# Tuning a nanobody against a methyltransferase

The target is an S-adenosyl-L-methionine-dependent methyltransferase, or possibly one domain of it. The binding site spans helices, strands and loops, mixing aromatic and aliphatic side chains with several acidic ones.

Target sequence: MNVTNEINKILNIKDSYQAPQKIMDILCGDRDKRDEVFKQFLELFKYDVTFDWFHEYFQDEHADRKKKKQDFTPQSISKLLSSMVSDEDGTYYEPAAGTGGILIQKWNDDRMKHSPFEYMPSFYFYAAEELSDRTIPFLLFNMLIRGMNGLVVQCDVLTREAYGAWFIQNDDNDHFHFSSLNKLPPNEMIERELNVTFVEDNYLDIMQTTEWPEWLGDVNECIPS

The binder is a 124-residue nanobody, starting from this sequence: QVQLQESGGGLVQPGGSLRLSCAASGFLFFSAIMSWVRQAPGEGREWVSGIKPFVGRLDYADSVKGRFTIARDNVKNTLYLLMDSLKSDDTAVYYCAKGPSGSKSGRGAEYDSWGQGTQVTVSS

Here is the predicted structure of the unmutated complex.
Amino acid sequence: MNVTNEINKILNIKDSYQAPQKIMDILCGDRDKRDEVFKQFLELFKYDVTFDWFHEYFQDEHADRKKKKQDFTPQSISKLLSSMVSDEDGTYYEPAAGTGGILIQKWNDDRMKHSPFEYMPSFYFYAAEELSDRTIPFLLFNMLIRGMNGLVVQCDVLTREAYGAWFIQNDDNDHFHFSSLNKLPPNEMIERELNVTFVEDNYLDIMQTTEWPEWLGDVNECIPS
Amino acid sequence: QVQLQESGGGLVQPGGSLRLSCAASGFLFFSAIMSWVRQAPGEGREWVSGIKPFVGRLDYADSVKGRFTIARDNVKNTLYLLMDSLKSDDTAVYYCAKGPSGSKSGRGAEYDSWGQGTQVTVSS
């Protein structure tokens, strides 16, 4: 099986170079069509969500980032994001996340700590920063299809120049459901909280969340257990 | 400018139910400890319930366990308190309170922002 050809067929593209923009268009478009594409990827990979399906597919365009290996210190990231470094409260933070290979491993480890009947997506929150506009669509795709709750910031980790930010939520708190993609506005409050400066933000201002999430229920009948 | 606006208070009979809401703005809502704190006439403030940042970890005062449910919608920036089986000693002004960004614990913690409060009266 040629995985690249199968991915290109699902995305309706001729060349993997087109994939970042096509994926971004799908993620920001009609949610039913997005979810249909997600189901086709799940079938292609036989529902094995434990690894990053785009690692080999995307490698040729993003080979060898080692020359950007820099000494990260807590002072170079926001206080908000640094508070997520500890795994004590179910949070995770990764600068320069790439397409999310390590983030997926952490997510899988987290969910496997529980029985399938006990696990809830709301137990965990995943924050990631990534600079590349060609990589961000894959990172978002990987998080959304797995039903994660999280925050993604497209930014330079050192200069703190940002190009977009998204809040990802499993609206139904159901690990069999895909997450909503919700664009954060590039305003002064977001800049202050994330310690970034938005240089440019050309992404669509989408909000996919439901107005009344199912897990809130009716006031008179909502008894969490 | 952090703003917290409570609503949903009112007069209810014992055994009744109410839902309080707190609309929040001016900060990343999901990043802060959010709590409900109440104050009965002539008394000090009493912590009622709190929810940790990012994840859905919850805590409740013993006096309300099993009767009250705290929840938050991180996309709509709204904190809720669902109150069931209300008793006359639940009568108080209920405040929404925000902990400092990045703080991980806060039962009785320093809260850096408060709403104006909403009156709940439980009377037969």

Nothing here is measured in a lab: structures and outcomes alike are computational predictions. Each variant is made from the best design so far, the incumbent, and compared with it. Swaps are always in the binder, whose three recognition loops are CDR1, CDR2 and CDR3.

## 1. V55Q

Does V55Q favour binding or disfavour it?

Result: It is predicted to disfavour binding. In CDR2, V55 rests against target G90, F123 and Y124. With glutamine, the binder cannot be placed reliably, which suggests that a longer, polar side chain suits this aromatic patch poorly.

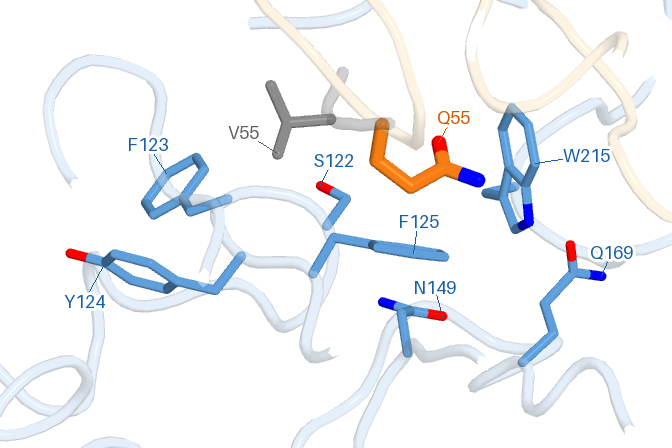
V55Q overlaid on the incumbent's pose near target F123 and Y124, with the old side chain gray, the new one orange and target residues blue. The close-ups each come from a single predicted structure, whose polar contacts are dashed; the discussion ignores those that don't recur across predictions.

## 2. R57K

What does R57K do to affinity?

Result: Nothing meaningful; predicted affinity holds steady, and the starting design stays. Neither side chain makes a lasting target contact from this CDR2 position. The pose shifts, and binder K76 gains a hydrogen bond to the backbone of target T210, with no evident net benefit.

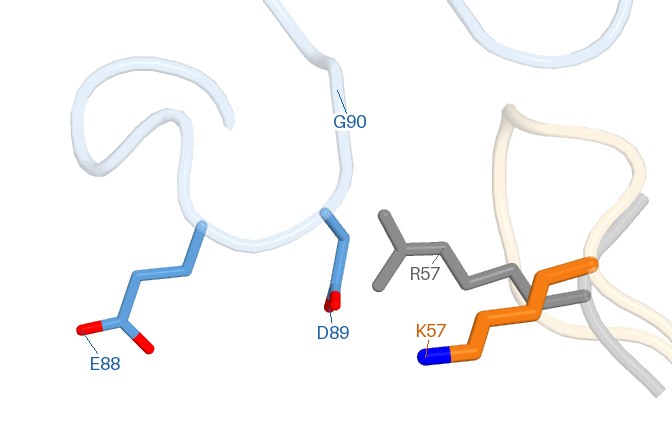
R57K beside target E88, D89 and G90.

## 3. A32Y

How does A32Y affect binding strength?

Result: Predicted binding strength increases, and A32Y is carried forward. The CDR1 alanine has no stable partner, whereas tyrosine lies against target E193 and hydrogen-bonds to it. The backbone of binder L28 also bonds to that glutamate. Tyrosine's reach and hydroxyl group probably outweigh the hydrogen bond lost between binder K104 and the backbone of target S83.

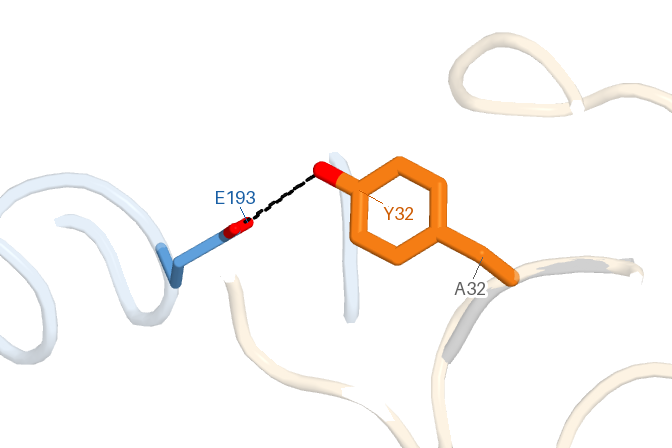
A32Y beside target E193.

## 4. S101R and K104R

Does the variant with S101R and K104R gain or lose affinity?

Result: It loses predicted affinity. In CDR3, position 101 trades contact with target K79 for a salt bridge to target E193, while position 104 goes from grazing target D89 to forming a salt bridge with it. The pose also shifts. These attractive-looking charge pairs do not explain the loss, and neither swap can be blamed alone.

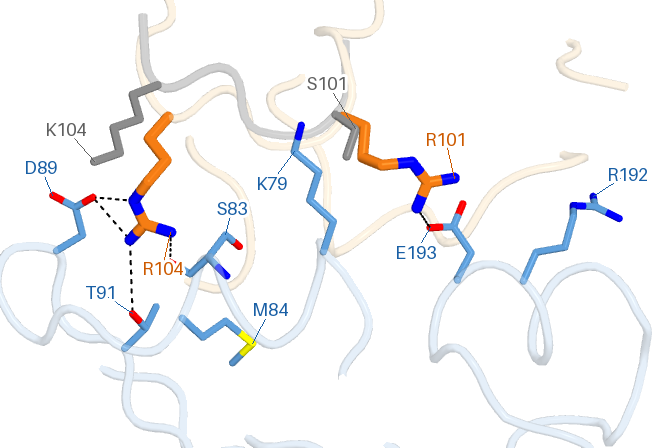
S101R and K104R among target K79, D89 and E193.

## 5. R57N

How does R57N compare with the incumbent?

Result: It falls short in predicted affinity. In the current incumbent, R57 forms a salt bridge with target D89 and hydrogen-bonds to its backbone. Shorter, neutral asparagine does neither. That loss may outweigh the shifted pose's new framework contacts with target Q169 and T209.

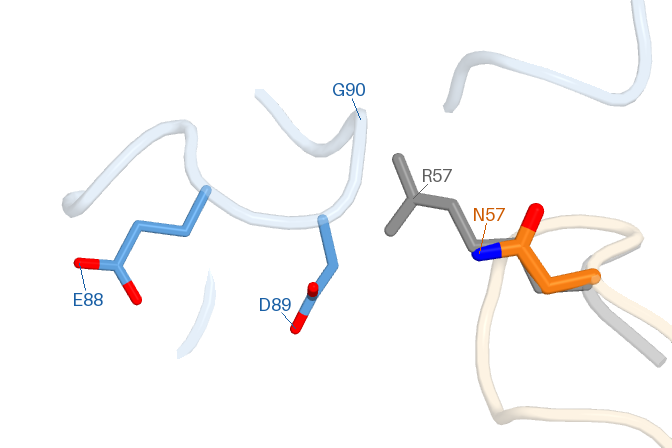
R57N near target E88, D89 and G90.

## 6. Y32N and G56Y

Do Y32N and G56Y together favour binding or disfavour it?

Result: They strongly disfavour it in the prediction. Asparagine gives up the tyrosine's hold on target E193, and binder L28 loses its backbone bond there, although binder S101 gains one. Y56 keeps the backbone hydrogen bond to target S122 and leans on target M120 and S122 as the pose shifts. Losing Y32 is a plausible cost, but added bulk at 56 could also matter.

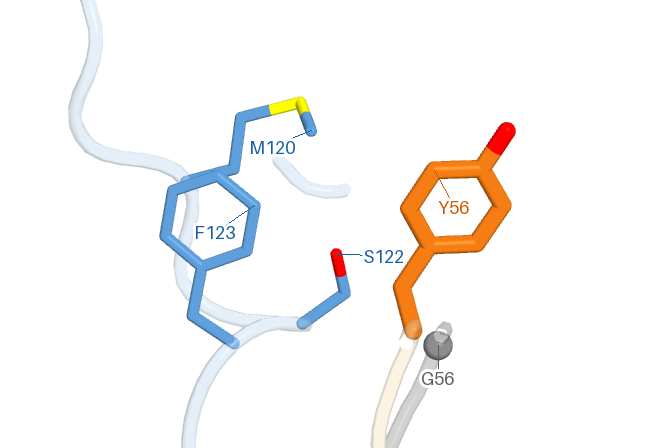
G56Y beside target M120, S122 and F123.

## 7. F27L and F30W

What do F27L and F30W do to affinity?

Result: They lower predicted affinity sharply, leaving no trustworthy pose. In CDR1, F27 only brushes target M189 and E193, while F30 sits against target F125 and F167. Tryptophan may be too large for that aromatic surface, though the effect of F27L cannot be separated out.

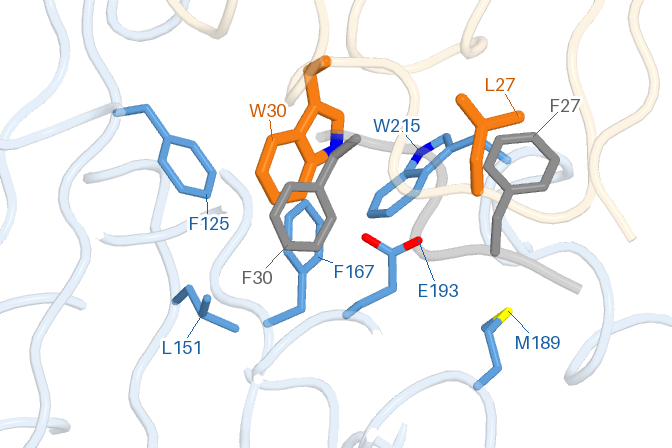
F27L and F30W with target F125, F167, M189 and E193.

## 8. G56S and S101R

What is the impact of G56S and S101R on binding strength?

Result: Computed binding strength increases, and both swaps join the incumbent. S56 preserves the backbone hydrogen bond to target S122. R101 exchanges serine's contact with target K79 for a salt bridge to target E193, and binder L28 picks up target L194. Charge pairing plausibly helps, but the same bridge appears in variant 4, so the accompanying swap seems to matter.

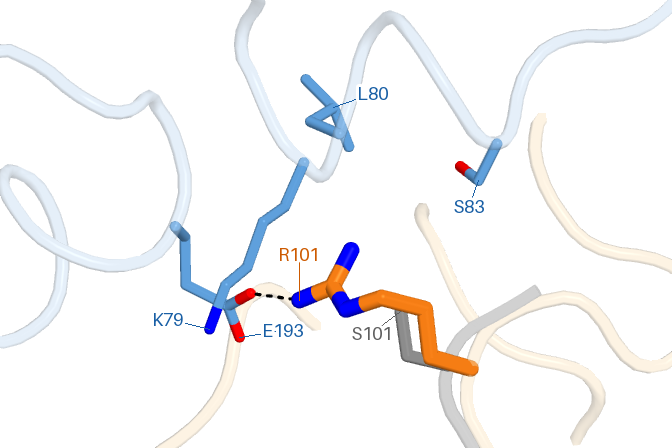
S101R with target K79, L80, S83 and E193.

## 9. F30Y and V55R

Does the variant with F30Y and V55R gain or lose affinity?

Result: It loses a great deal of predicted affinity and has no dependable pose. In the incumbent, F30 nestles against target F125, L151 and F167, and V55 against target F123 and Y124. Burying a hydroxyl or a charge without a partner is costly, so either swap could be responsible.

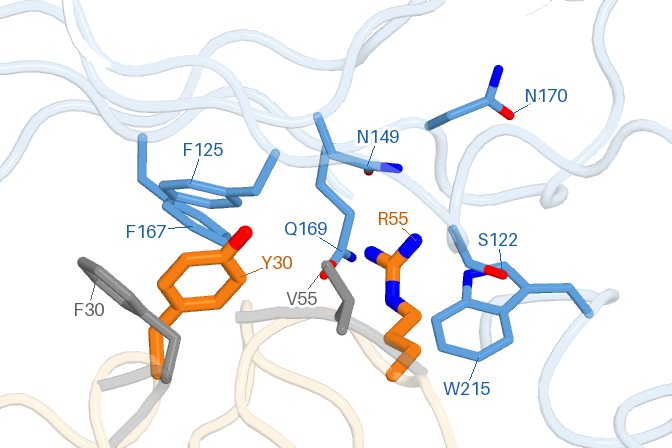
F30Y and V55R overlaid on the incumbent's pose near target S122, F125 and F167.

## 10. V55I and S56G

How does pairing V55I with S56G compare with the incumbent?

Result: Its modelled affinity falls short. Isoleucine touches target F123 and Y124 just as valine does, and glycine keeps the backbone bond to target S122, so the contacts offer no explanation. Glycine's flexibility or isoleucine's extra carbon might be the cost.

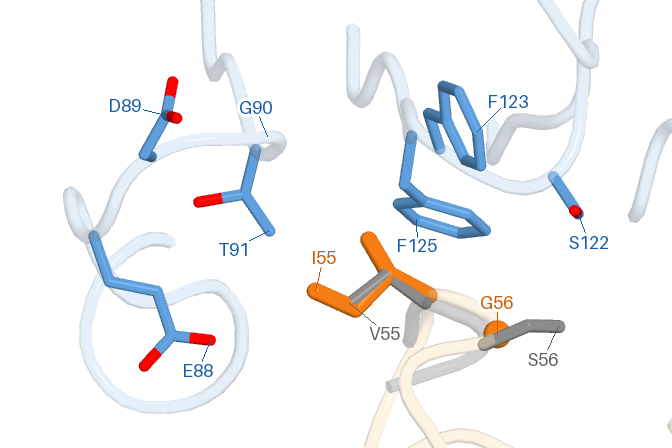
V55I and S56G near target G90, S122 and F123.

## 11. Y32K and V55K

Do Y32K and V55K favour binding or disfavour it?

Result: They are predicted to disfavour it heavily, and no convincing pose emerges. Lysine could in principle pair with target E193, but it lacks the ring that Y32 rests there. At 55, it brings charge to where valine meets target F123 and Y124, echoing the other polar replacements at this position.

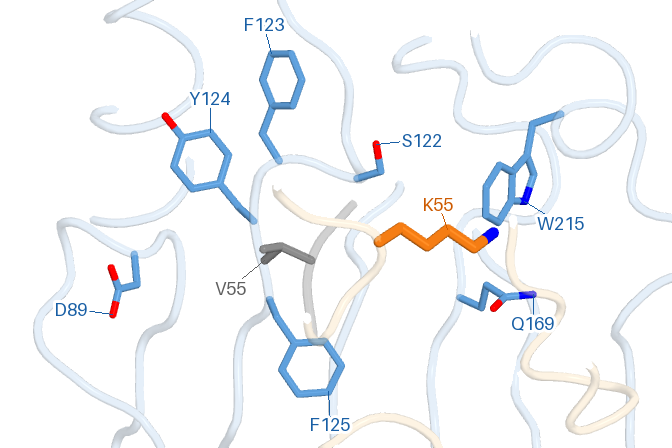
V55K overlaid on the incumbent's pose near target F123, Y124 and F125.

## 12. L28N and L58Q

What do L28N and L58Q do to affinity?

Result: Predicted affinity drops steeply, and the binder's placement becomes uncertain. L28 in CDR1 contacts target L80, E193 and L194, whereas L58 in CDR2 has no consistent partner. Losing nonpolar packing at 28 is the likelier cause, though this pair cannot prove it.

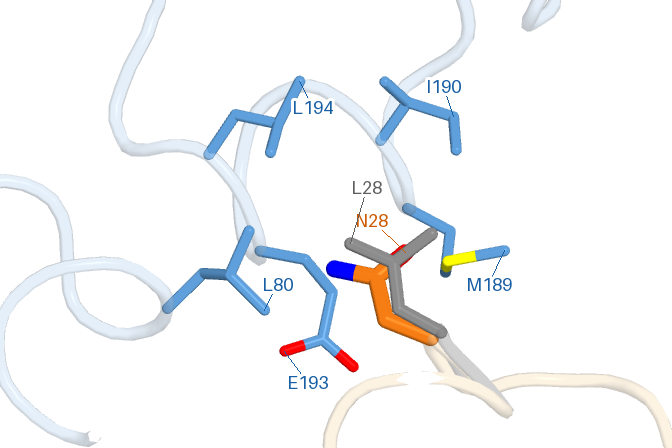
L28N overlaid on the incumbent's pose among target L80, E193 and L194.

## 13. S31M and K104W

How do S31M and K104W affect binding strength?

Result: Predicted binding strength decreases greatly. In CDR1, methionine keeps serine's contact with target L80 and adds target E193. Tryptophan reaches target M84, D89 and T91, where K104 had no stable contact. However, the pose shifts: binder R57 bonds to the backbone of target F123, and binder Y80 leaves target L216. The added bulk may push the nanobody into a poorer overall fit.

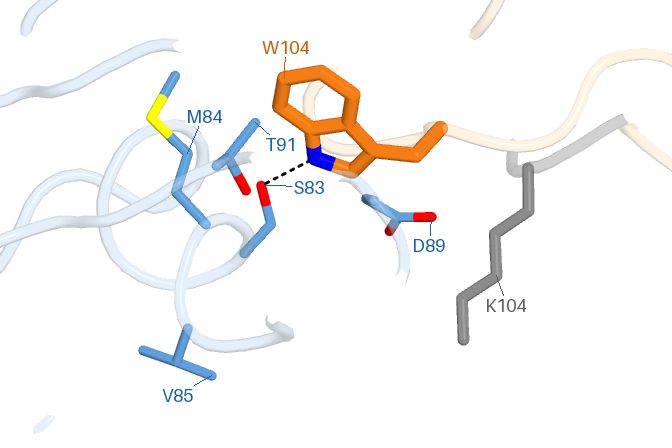
K104W beside target M84, D89 and T91.

## 14. S31L and F54M

Does the variant with S31L and F54M gain or lose affinity?

Result: Neither; predicted affinity is about the same, and the incumbent stays. Leucine keeps the contact with target L80 and adds target E193. In CDR2, methionine retains phenylalanine's contacts with target M84, T91 and F125 but loses target L80. The framework gains contacts with target Q169 and T209, so gains and losses may cancel.

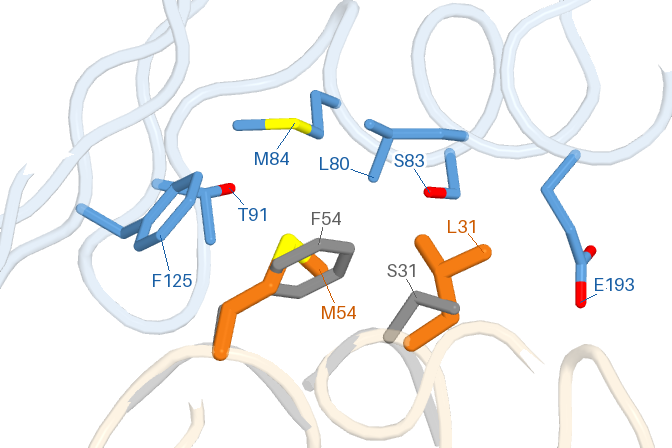
S31L and F54M among target L80, M84, F125 and E193.

## 15. F29L and L58T

How does the variant with F29L and L58T compare with the incumbent?

Result: It far outperforms the incumbent in predicted affinity, and both swaps are kept. Neither position holds a steady target contact before or after. Elsewhere, binder L28 moves from target L194 to M189, binder V55 adds target G90, and binder D73 hydrogen-bonds to target Q169, while binder Y80 loses target W212. The effect is presumably indirect, perhaps through how CDR1 and CDR2 settle, and neither swap can claim it alone.

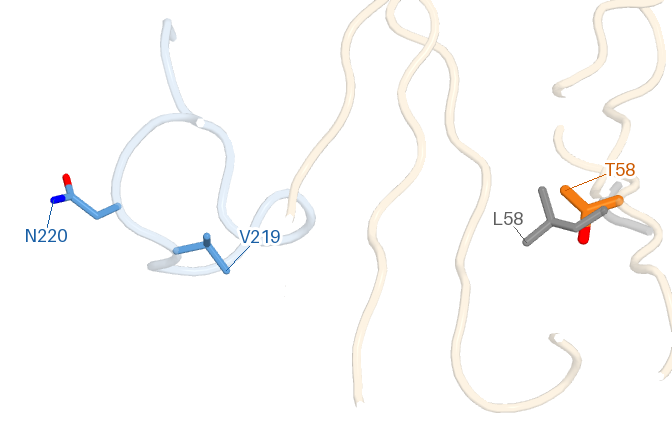
L58T with target V219 and N220.

## What this target wants

The best design overall is variant 15, carrying F29L, A32Y, G56S, L58T and S101R. It is predicted to bind far better than the start, with a confidently modelled interface.

Final sequence: QVQLQESGGGLVQPGGSLRLSCAASGFLLFSYIMSWVRQAPGEGREWVSGIKPFVSRTDYADSVKGRFTIARDNVKNTLYLLMDSLKSDDTAVYYCAKGPRGSKSGRGAEYDSWGQGTQVTVSS

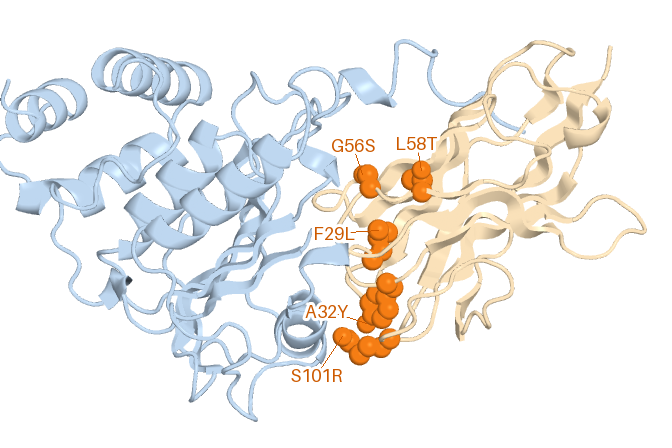
The final complex, with the target pale blue, the binder pale orange and side chains that differ from the start as orange spheres.

The predictions favour a nonpolar core: binder L28 against target M189 and I190, binder F30 and F54 around target L80 and F125, and a compact valine at 55 against target F123 and Y124. Methionine appears tolerable at 54, at least alongside S31L.

Around that core, they favour meeting target E193 with a hydrogen-bonding tyrosine at 32 and an arginine at 101, the latter together with serine at 56, whose backbone bonds to target S122. The framework contributes too: binder D73 through K76 engage the region of target F167, Q169 and T209, while binder R19, A71 and Y80 cover target W212, W215 and L216. Away from direct contact, leucine at 29 and threonine at 58 are favoured as a pair.

The predictions argue against polar or charged side chains at 55. Less certainly, because the swaps come in pairs, they also discourage a polar residue at 28, a larger or more polar ring at 30, replacing Y32, and bulkier side chains at 104. Extra contacts alone do not guarantee stronger predicted binding, especially when the pose moves with them.